Side-chain replacements in a nanobody against an NTF2 family protein

A phenylalanine on a strand, with two arginines just before it, stands out in the binding site on this nuclear transport factor 2 (NTF2) family protein from Emcibacter. The binder is a nanobody, and all three of its binding loops (CDR1, CDR2 and CDR3) start out touching that ring.

Target sequence: MTIMTDKNLTETLVALEHRLLEAGATACAATFAELLHDDFVEIGKSGRRFVKSDFPEALSGPAPAVSLSDPELRPVTDTLALLLYTTTVTGRDGHIASQARRSSLWQLTDGRWQMIFHQGTPAGIT

Starting nanobody: EVKLVESGGGLVQPGGSLRLSCAASGSSVIPALMGWYRQTPGKQRDLVADIFVNGRTNYGDSVKGRFTISRDNTKNTVYLQMNSLKPEDTAVYYCYGERILSDMYWGQGTQVTVSS

Folding the sequences together gives this model.
Amino acid sequence: MTIMTDKNLTETLVALEHRLLEAGATACAATFAELLHDDFVEIGKSGRRFVKSDFPEALSGPAPAVSLSDPELRPVTDTLALLLYTTTVTGRDGHIASQARRSSLWQLTDGRWQMIFHQGTPAGIT
Amino acid sequence: EVKLVESGGGLVQPGGSLRLSCAASGSSVIPALMGWYRQTPGKQRDLVADIFVNGRTNYGDSVKGRFTISRDNTKNTVYLQMNSLKPEDTAVYYCYGERILSDMYWGQGTQVTVSS
């Protein structure tokens, strides 16, 4: 049942995305060390390249309220998967503060899924 | 919600110095990348300088050697020391931040005017 296998992997990777999105100060450092591949790259909305060493000492503070919606898994190989999704940040007043459409490339390495690439694009539409 | 508040702008003579500060506050920790862009009326924002939480920096060509960016992660604050100021440095300076898996954050800007 290929659809059931893809649905289980989707739920697994979405849970990992949530861990990265919700990481706090100390948990942020350990979570990044666990879930980011050593070759990880993110292309930021600034155009700057973020690498794994750019996320060292996580700083204390409450994580932003971020929701993840519309996940779509695209398997590339048995060990490489593209996850597409939308994030929504809600402000203190309950209104949407921002939205982005995001792509993450996840690689299965030594029995663990690790993110090797991420890029988000601002979304102000539908 | 991260808020960025700039301070330290003002009027200065050519050859003078200013130090800008930008404090990050709100519900988030310090963005992994913080820095400044500047904008003159009718033009696009240009990179001035940015700095990662681990200290890795980048500078616009026109400010290399004159401007120094630094950050104090315990205060969620980034600083821009601007030396040897020229009239062409006149602009609104916008603080900027970005985190992994996140959006860009912008301050409201602070005016720097270099005039003899």

All structures and binding outcomes here are computed predictions, with no laboratory measurement behind them. Residues are numbered sequentially along each chain, without an antibody scheme. Every replacement is in the binder, and each design is compared with the parent sequence, meaning the best one so far.

1. Problem: What happens with D50Y in CDR2 plus Y96G and I100F in CDR3? Solution: The design is expected to be a much weaker binder and is dropped. In the parent sequence, Asp50 forms a salt bridge with target Arg48, Tyr96 hydrogen-bonds to target Ser46, and Ile100 sits among hydrophobic target residues. No reliable arrangement emerges for the new complex, so the damage cannot be traced to one replacement.

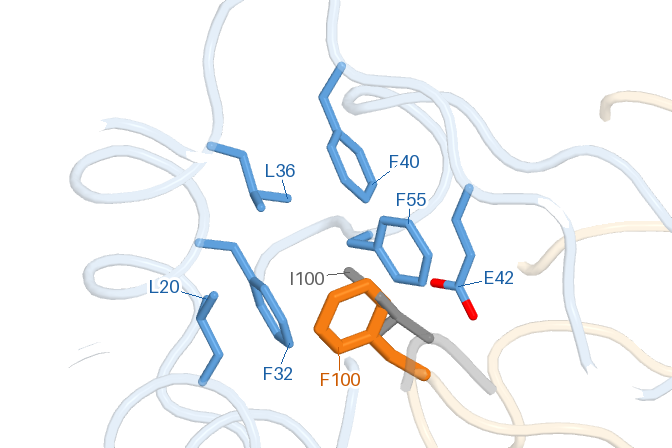
I100F near target Phe32, Leu36, Phe40 and Phe55, with the old side chain gray, the new one orange and target residues blue. These views use one predicted model apiece and draw its polar contacts as dashes; the description keeps to bonds found in a majority of the models.

2. Problem: How does S102L in CDR3 fare? Solution: A stronger binder is expected, and this becomes the parent sequence. Leu102 keeps serine's backbone hydrogen bonds to target Lys45 and Arg102 while adding contact with target Val66. That hydrophobic packing probably explains the gain, although neighbouring contacts also rearrange.

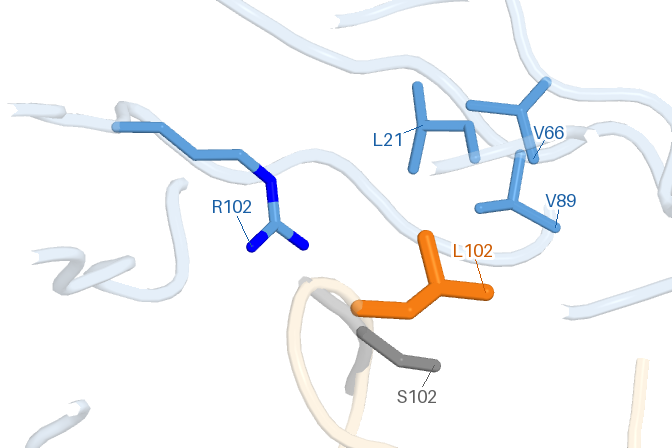
S102L beside target Val66, Val89 and Arg102.

3. Problem: Does I100L in CDR3 make a difference? Solution: Predicted binding is about the same, so Ile100 stays. Both isomers lie against target Phe50, Asp54 and Phe55, and leucine also reaches target Glu42. This largely aromatic patch seems to accept either branching pattern.

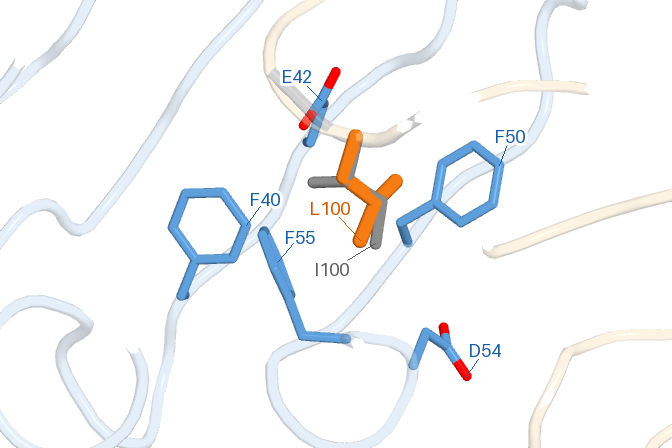
I100L among target Glu42, Phe50, Asp54 and Phe55.

4. Problem: What follows from L33I, N54G and L101R, one in each loop? Solution: The design is expected to bind about as well as the parent sequence, which stands. Ile33 retains contact with target Arg48 and Phe50, while Gly54 loses hydrogen bonds to target Ser53 and Asp54. The binder shifts, and Arg101 exchanges hydrophobic contacts for a salt bridge with target Glu42, which may compensate despite the nearby positive charge of target Arg102.

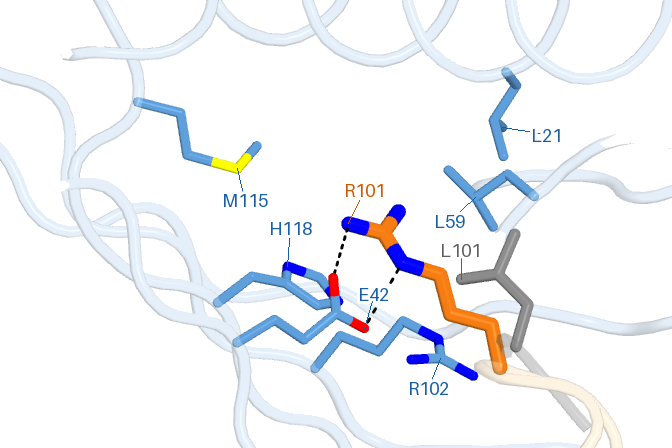
L101R near target Glu42, Leu59 and Arg102, with the old binder overlaid on the new pose.

5. Problem: What do A32I in CDR1 and L101Y in CDR3 do together? Solution: They are expected to give a much weaker binder, and neither is kept. Ile32 reaches beyond target Phe50 to Phe55 and Pro56. Tyr101 stays against target Leu20, Met115 and His118 but loses the backbone hydrogen bond to target Glu42. Either larger side chain could be crowding the interface.

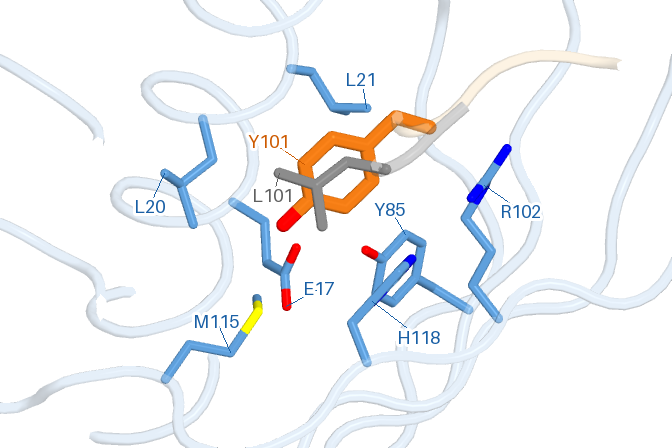
L101Y beside target Leu20, Leu21, Met115 and His118.

6. Problem: How does S28T in CDR1 fare with I100T and L101P in CDR3? Solution: The prediction is a far weaker binder, so the parent sequence remains. Thr28 hydrogen-bonds to target Ser60 in place of Pro62, and Thr100 to target Glu42. Pro101 gives up leucine's packing, and neighbouring Leu102 loses both backbone hydrogen bonds. Proline, rigid and lacking an amide hydrogen, may distort the loop, though its effect is not isolated.

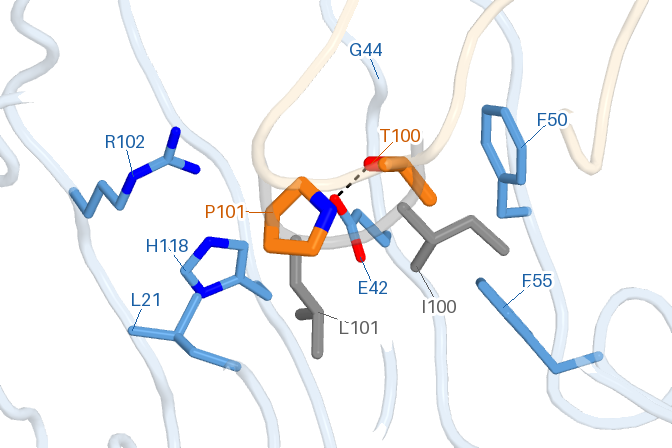
L101P and I100T near target Glu42, Phe50, Phe55 and Arg102.

7. Problem: What results from F52L in CDR2 with I100F and L102S in CDR3? Solution: This combination is expected to be a much weaker binder and is set aside. Leu52 loses contact with target Asp54, and Ser102 with target Val66 and Lys45. Phe100 keeps isoleucine's partners. Undoing the earlier leucine gain plausibly accounts for part of the decline.

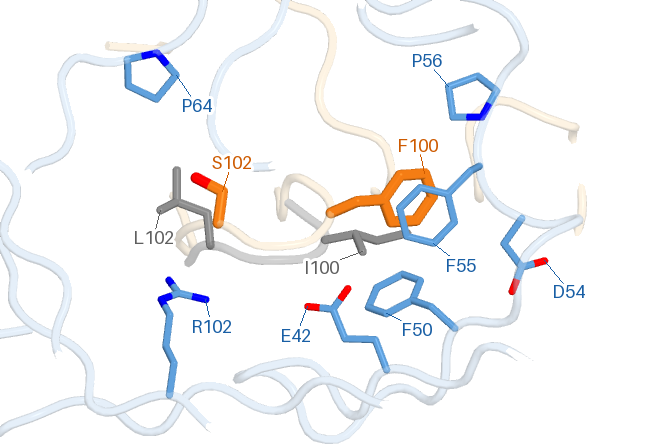
I100F and L102S with target Phe50, Phe55, Pro64 and Arg102.

8. Problem: What does L102N in CDR3 do alone? Solution: A weaker binder is expected, so leucine is retained. Asparagine is similar in size but polar, and it only grazes the target, losing the packing on Val66 and the backbone hydrogen bonds to target Lys45 and Arg102. A hydrophobic side chain appears to help seat this stretch of the loop.

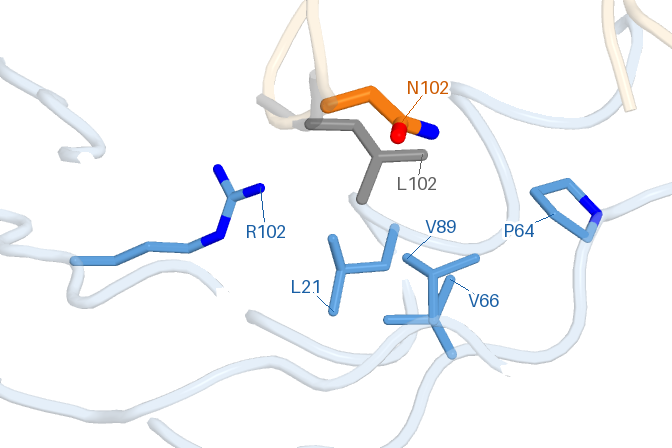
L102N near target Val66, Val89 and Arg102.

9. Problem: How do R99A and M104L in CDR3 affect binding? Solution: Expected strength is essentially unchanged, and neither is adopted. Ala99 loses arginine's hydrogen bond to the backbone of target Leu21, while Leu104 covers target Lys45 and Ser46 as methionine does. The lost bond may matter little, or new CDR1 contacts may offset it.

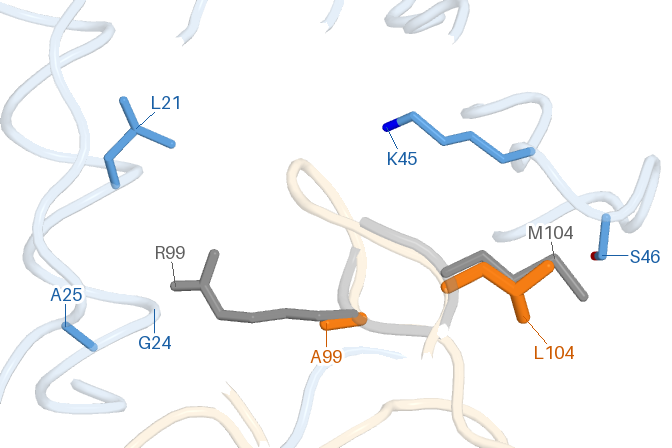
M104L and R99A with target Leu21, Lys45 and Ser46.

10. Problem: What is the effect of A32R in CDR1? Solution: The design is expected to be a far weaker binder, and alanine stays. Arg32 still touches target Phe50 and adds Pro56, but binder Val53, Ile100 and Leu101 lose contact with target Pro56, Asp54 and Phe55, respectively. A long, charged side chain probably fits poorly here, and limited room would also be consistent with the design containing A32I.

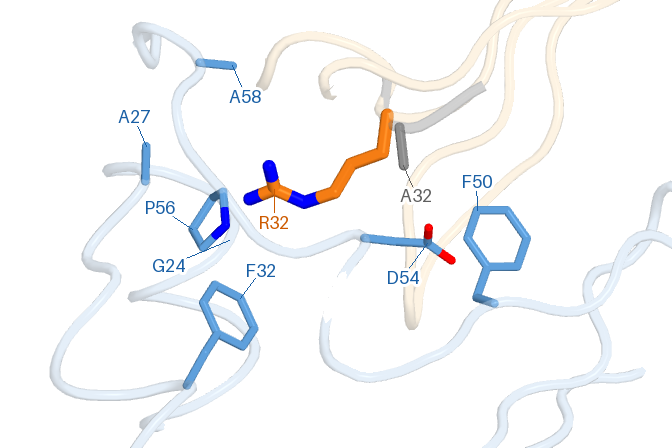
A32R among target Phe32, Phe50, Asp54 and Pro56.

11. Problem: Does F52H in CDR2 alter the outlook? Solution: An equally good binder is expected, more or less, and Phe52 remains. Histidine preserves the ring contacts with target Phe50 and Asp54 and adds a hydrogen bond to the latter. That bond brings no clear benefit, perhaps because both polar groups must give up water to form it.

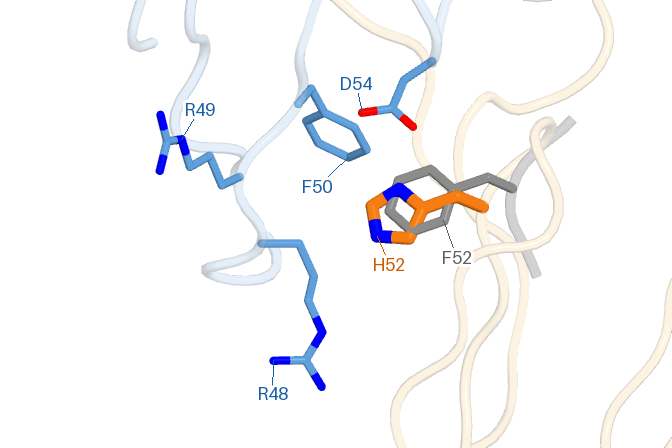
F52H beside target Arg48, Phe50 and Asp54.

12. Problem: What happens with S28N and V29L in CDR1 plus I100M in CDR3? Solution: The result is expected to be a stronger binder, and all three enter the parent sequence. Asn28 makes a backbone hydrogen bond with target Ser60, Leu29 moves from target Gly24 and Ala25 onto Leu59, and flexible Met100 adds target Phe40 to isoleucine's contacts. Better hydrophobic packing is a plausible reason, but the credit belongs to the group.

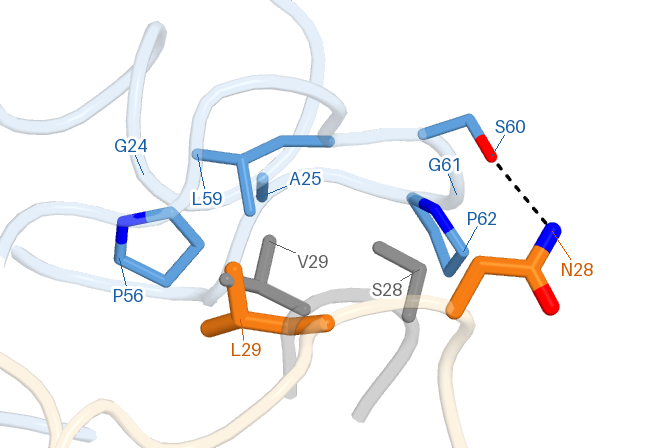
S28N and V29L near target Leu59, Ser60 and Gly61.

13. Problem: How does I30K in CDR1 fare with L102G and D103K in CDR3? Solution: A much weaker binder is predicted, and the design is discarded. Lys30 rests on target Leu59, but Gly102 loses packing on target Pro64 and a backbone hydrogen bond to target Arg102. Lys103 forfeits aspartate's salt bridges with target Lys45 and Arg102. Reversing the charge beside this basic pair likely contributes.

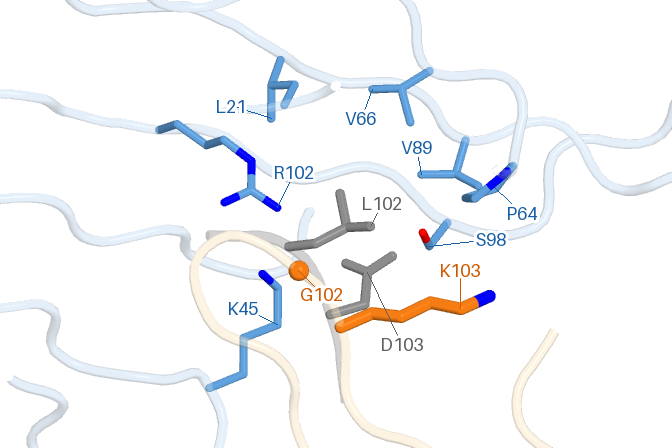
L102G and D103K with target Lys45, Pro64, Ser98 and Arg102.

14. Problem: What comes of P31L in CDR1 and N54T in CDR2? Solution: Together they are expected to make a stronger binder, which becomes the parent sequence. Neither residue at position 31 makes lasting target contact, and Thr54 loses a hydrogen bond to target Asp54, so their own contacts do not explain the gain. The effect may be indirect, since binder Ile30 gains a backbone hydrogen bond with target Glu57 and binder Asn58 meets target Arg48.

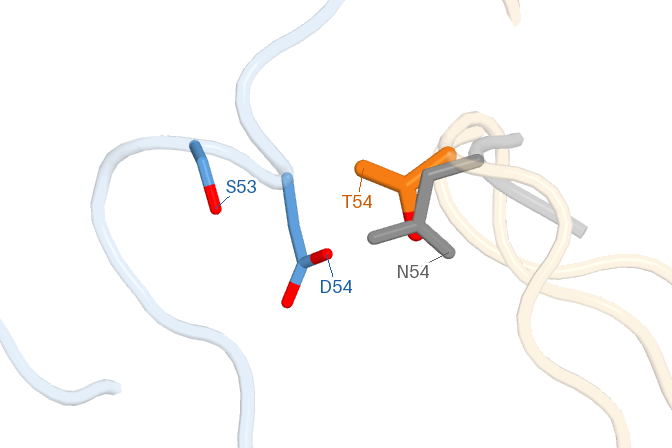
N54T beside target Ser53 and Asp54.

15. Problem: What do S27R in CDR1 and R56K in CDR2 bring? Solution: The design is expected to be a weaker binder, so neither carries forward. Arg27 gains contact with target Pro62, Ala63 and Pro64, but binder Asn28 and Leu29 lose contacts. Lys56, though still positive, lacks arginine's salt bridge with target Asp54. Either disturbance could be responsible.

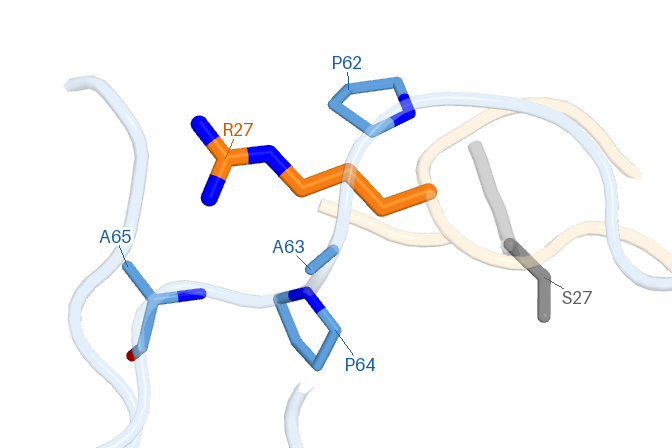
S27R alongside target Pro62, Ala63 and Pro64.

16. Problem: How do F52K and V53Y in CDR2 combine with E98Y in CDR3? Solution: A far weaker binder is expected, leaving the parent sequence in place. The binder shifts, with Lys52 pairing with target Asp54 but lying near positive Arg48, and Tyr53 still touching target Pro56. Tyr98 loses glutamate's hydrogen bonds to target Lys45 and Ser46. Losing that polar anchor is one likely cost among several.

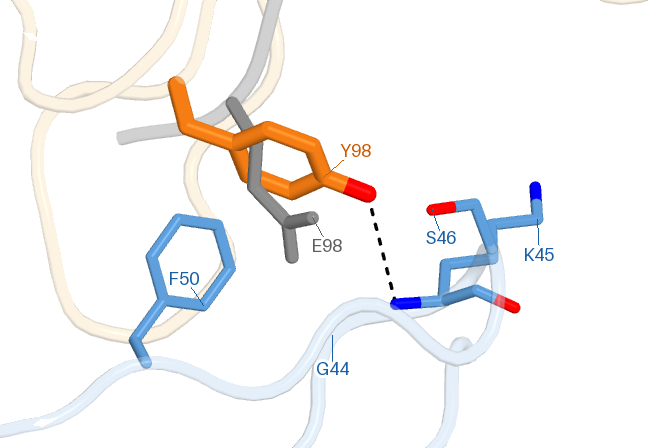
E98Y near target Gly44, Lys45, Ser46 and Phe50.

17. Problem: What does L101G in CDR3 do alone? Solution: It is expected to produce a much weaker binder, so Leu101 stays. Glycine loses the packing against target Leu20, Phe55 and His118, along with the backbone hydrogen bond to target Glu42, and the binder changes position. Leucine's side chain apparently both fills this patch and steadies the loop.

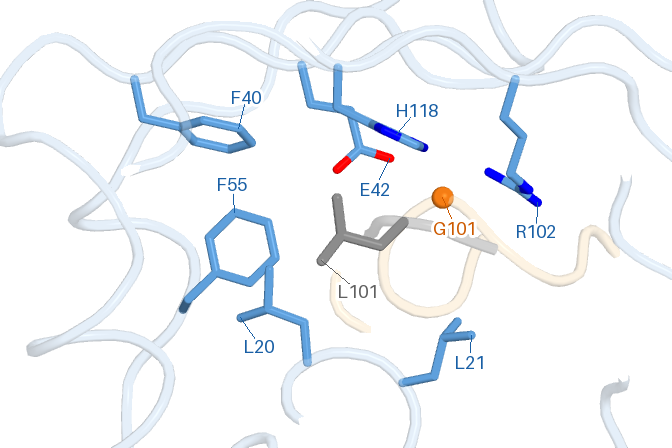
L101G among target Leu20, Glu42, Phe55 and His118.

The best design overall is design 14, which carries S28N, V29L, P31L, N54T, I100M and S102L. It is expected to be a much stronger binder than the starting nanobody, and its interface is predicted with confidence.

Final sequence: EVKLVESGGGLVQPGGSLRLSCAASGSNLILALMGWYRQTPGKQRDLVADIFVTGRTNYGDSVKGRFTISRDNTKNTVYLQMNSLKPEDTAVYYCYGERMLLDMYWGQGTQVTVSS

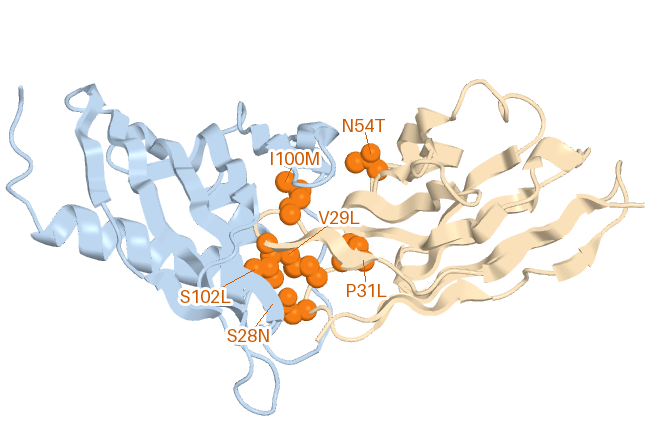
The whole final complex, with the target pale blue, the binder pale orange and side chains that differ from the start as orange spheres.

The predictions favor a hydrophobic CDR3 tip flanked by acidic residues. Single replacements give the clearest support to binder Leu101 and Leu102. Position 100 suits a nonaromatic hydrophobic side chain against target Phe50 and Phe55. Binder Glu98 hydrogen-bonds to the target loop at Lys45 and Ser46, and binder Asp103 pairs with target Lys45 and Arg102, although the evidence for keeping them comes from combined replacements.

In the other loops, the predictions favor small Ala32 and accept either phenylalanine or histidine at position 52, both positions facing target Phe50. The best design also keeps binder Asp50 and Arg56 opposite target Arg48 and Asp54, and lays binder residues 28 to 30 along the target loop around Leu59.

The replacements to avoid are arginine at binder position 32, glycine at 101 and a small polar residue at 102. Designs with proline or tyrosine at 101, phenylalanine at 100, or either acidic CDR3 anchor removed are also predicted to bind much more weakly, though their accompanying replacements may share the blame.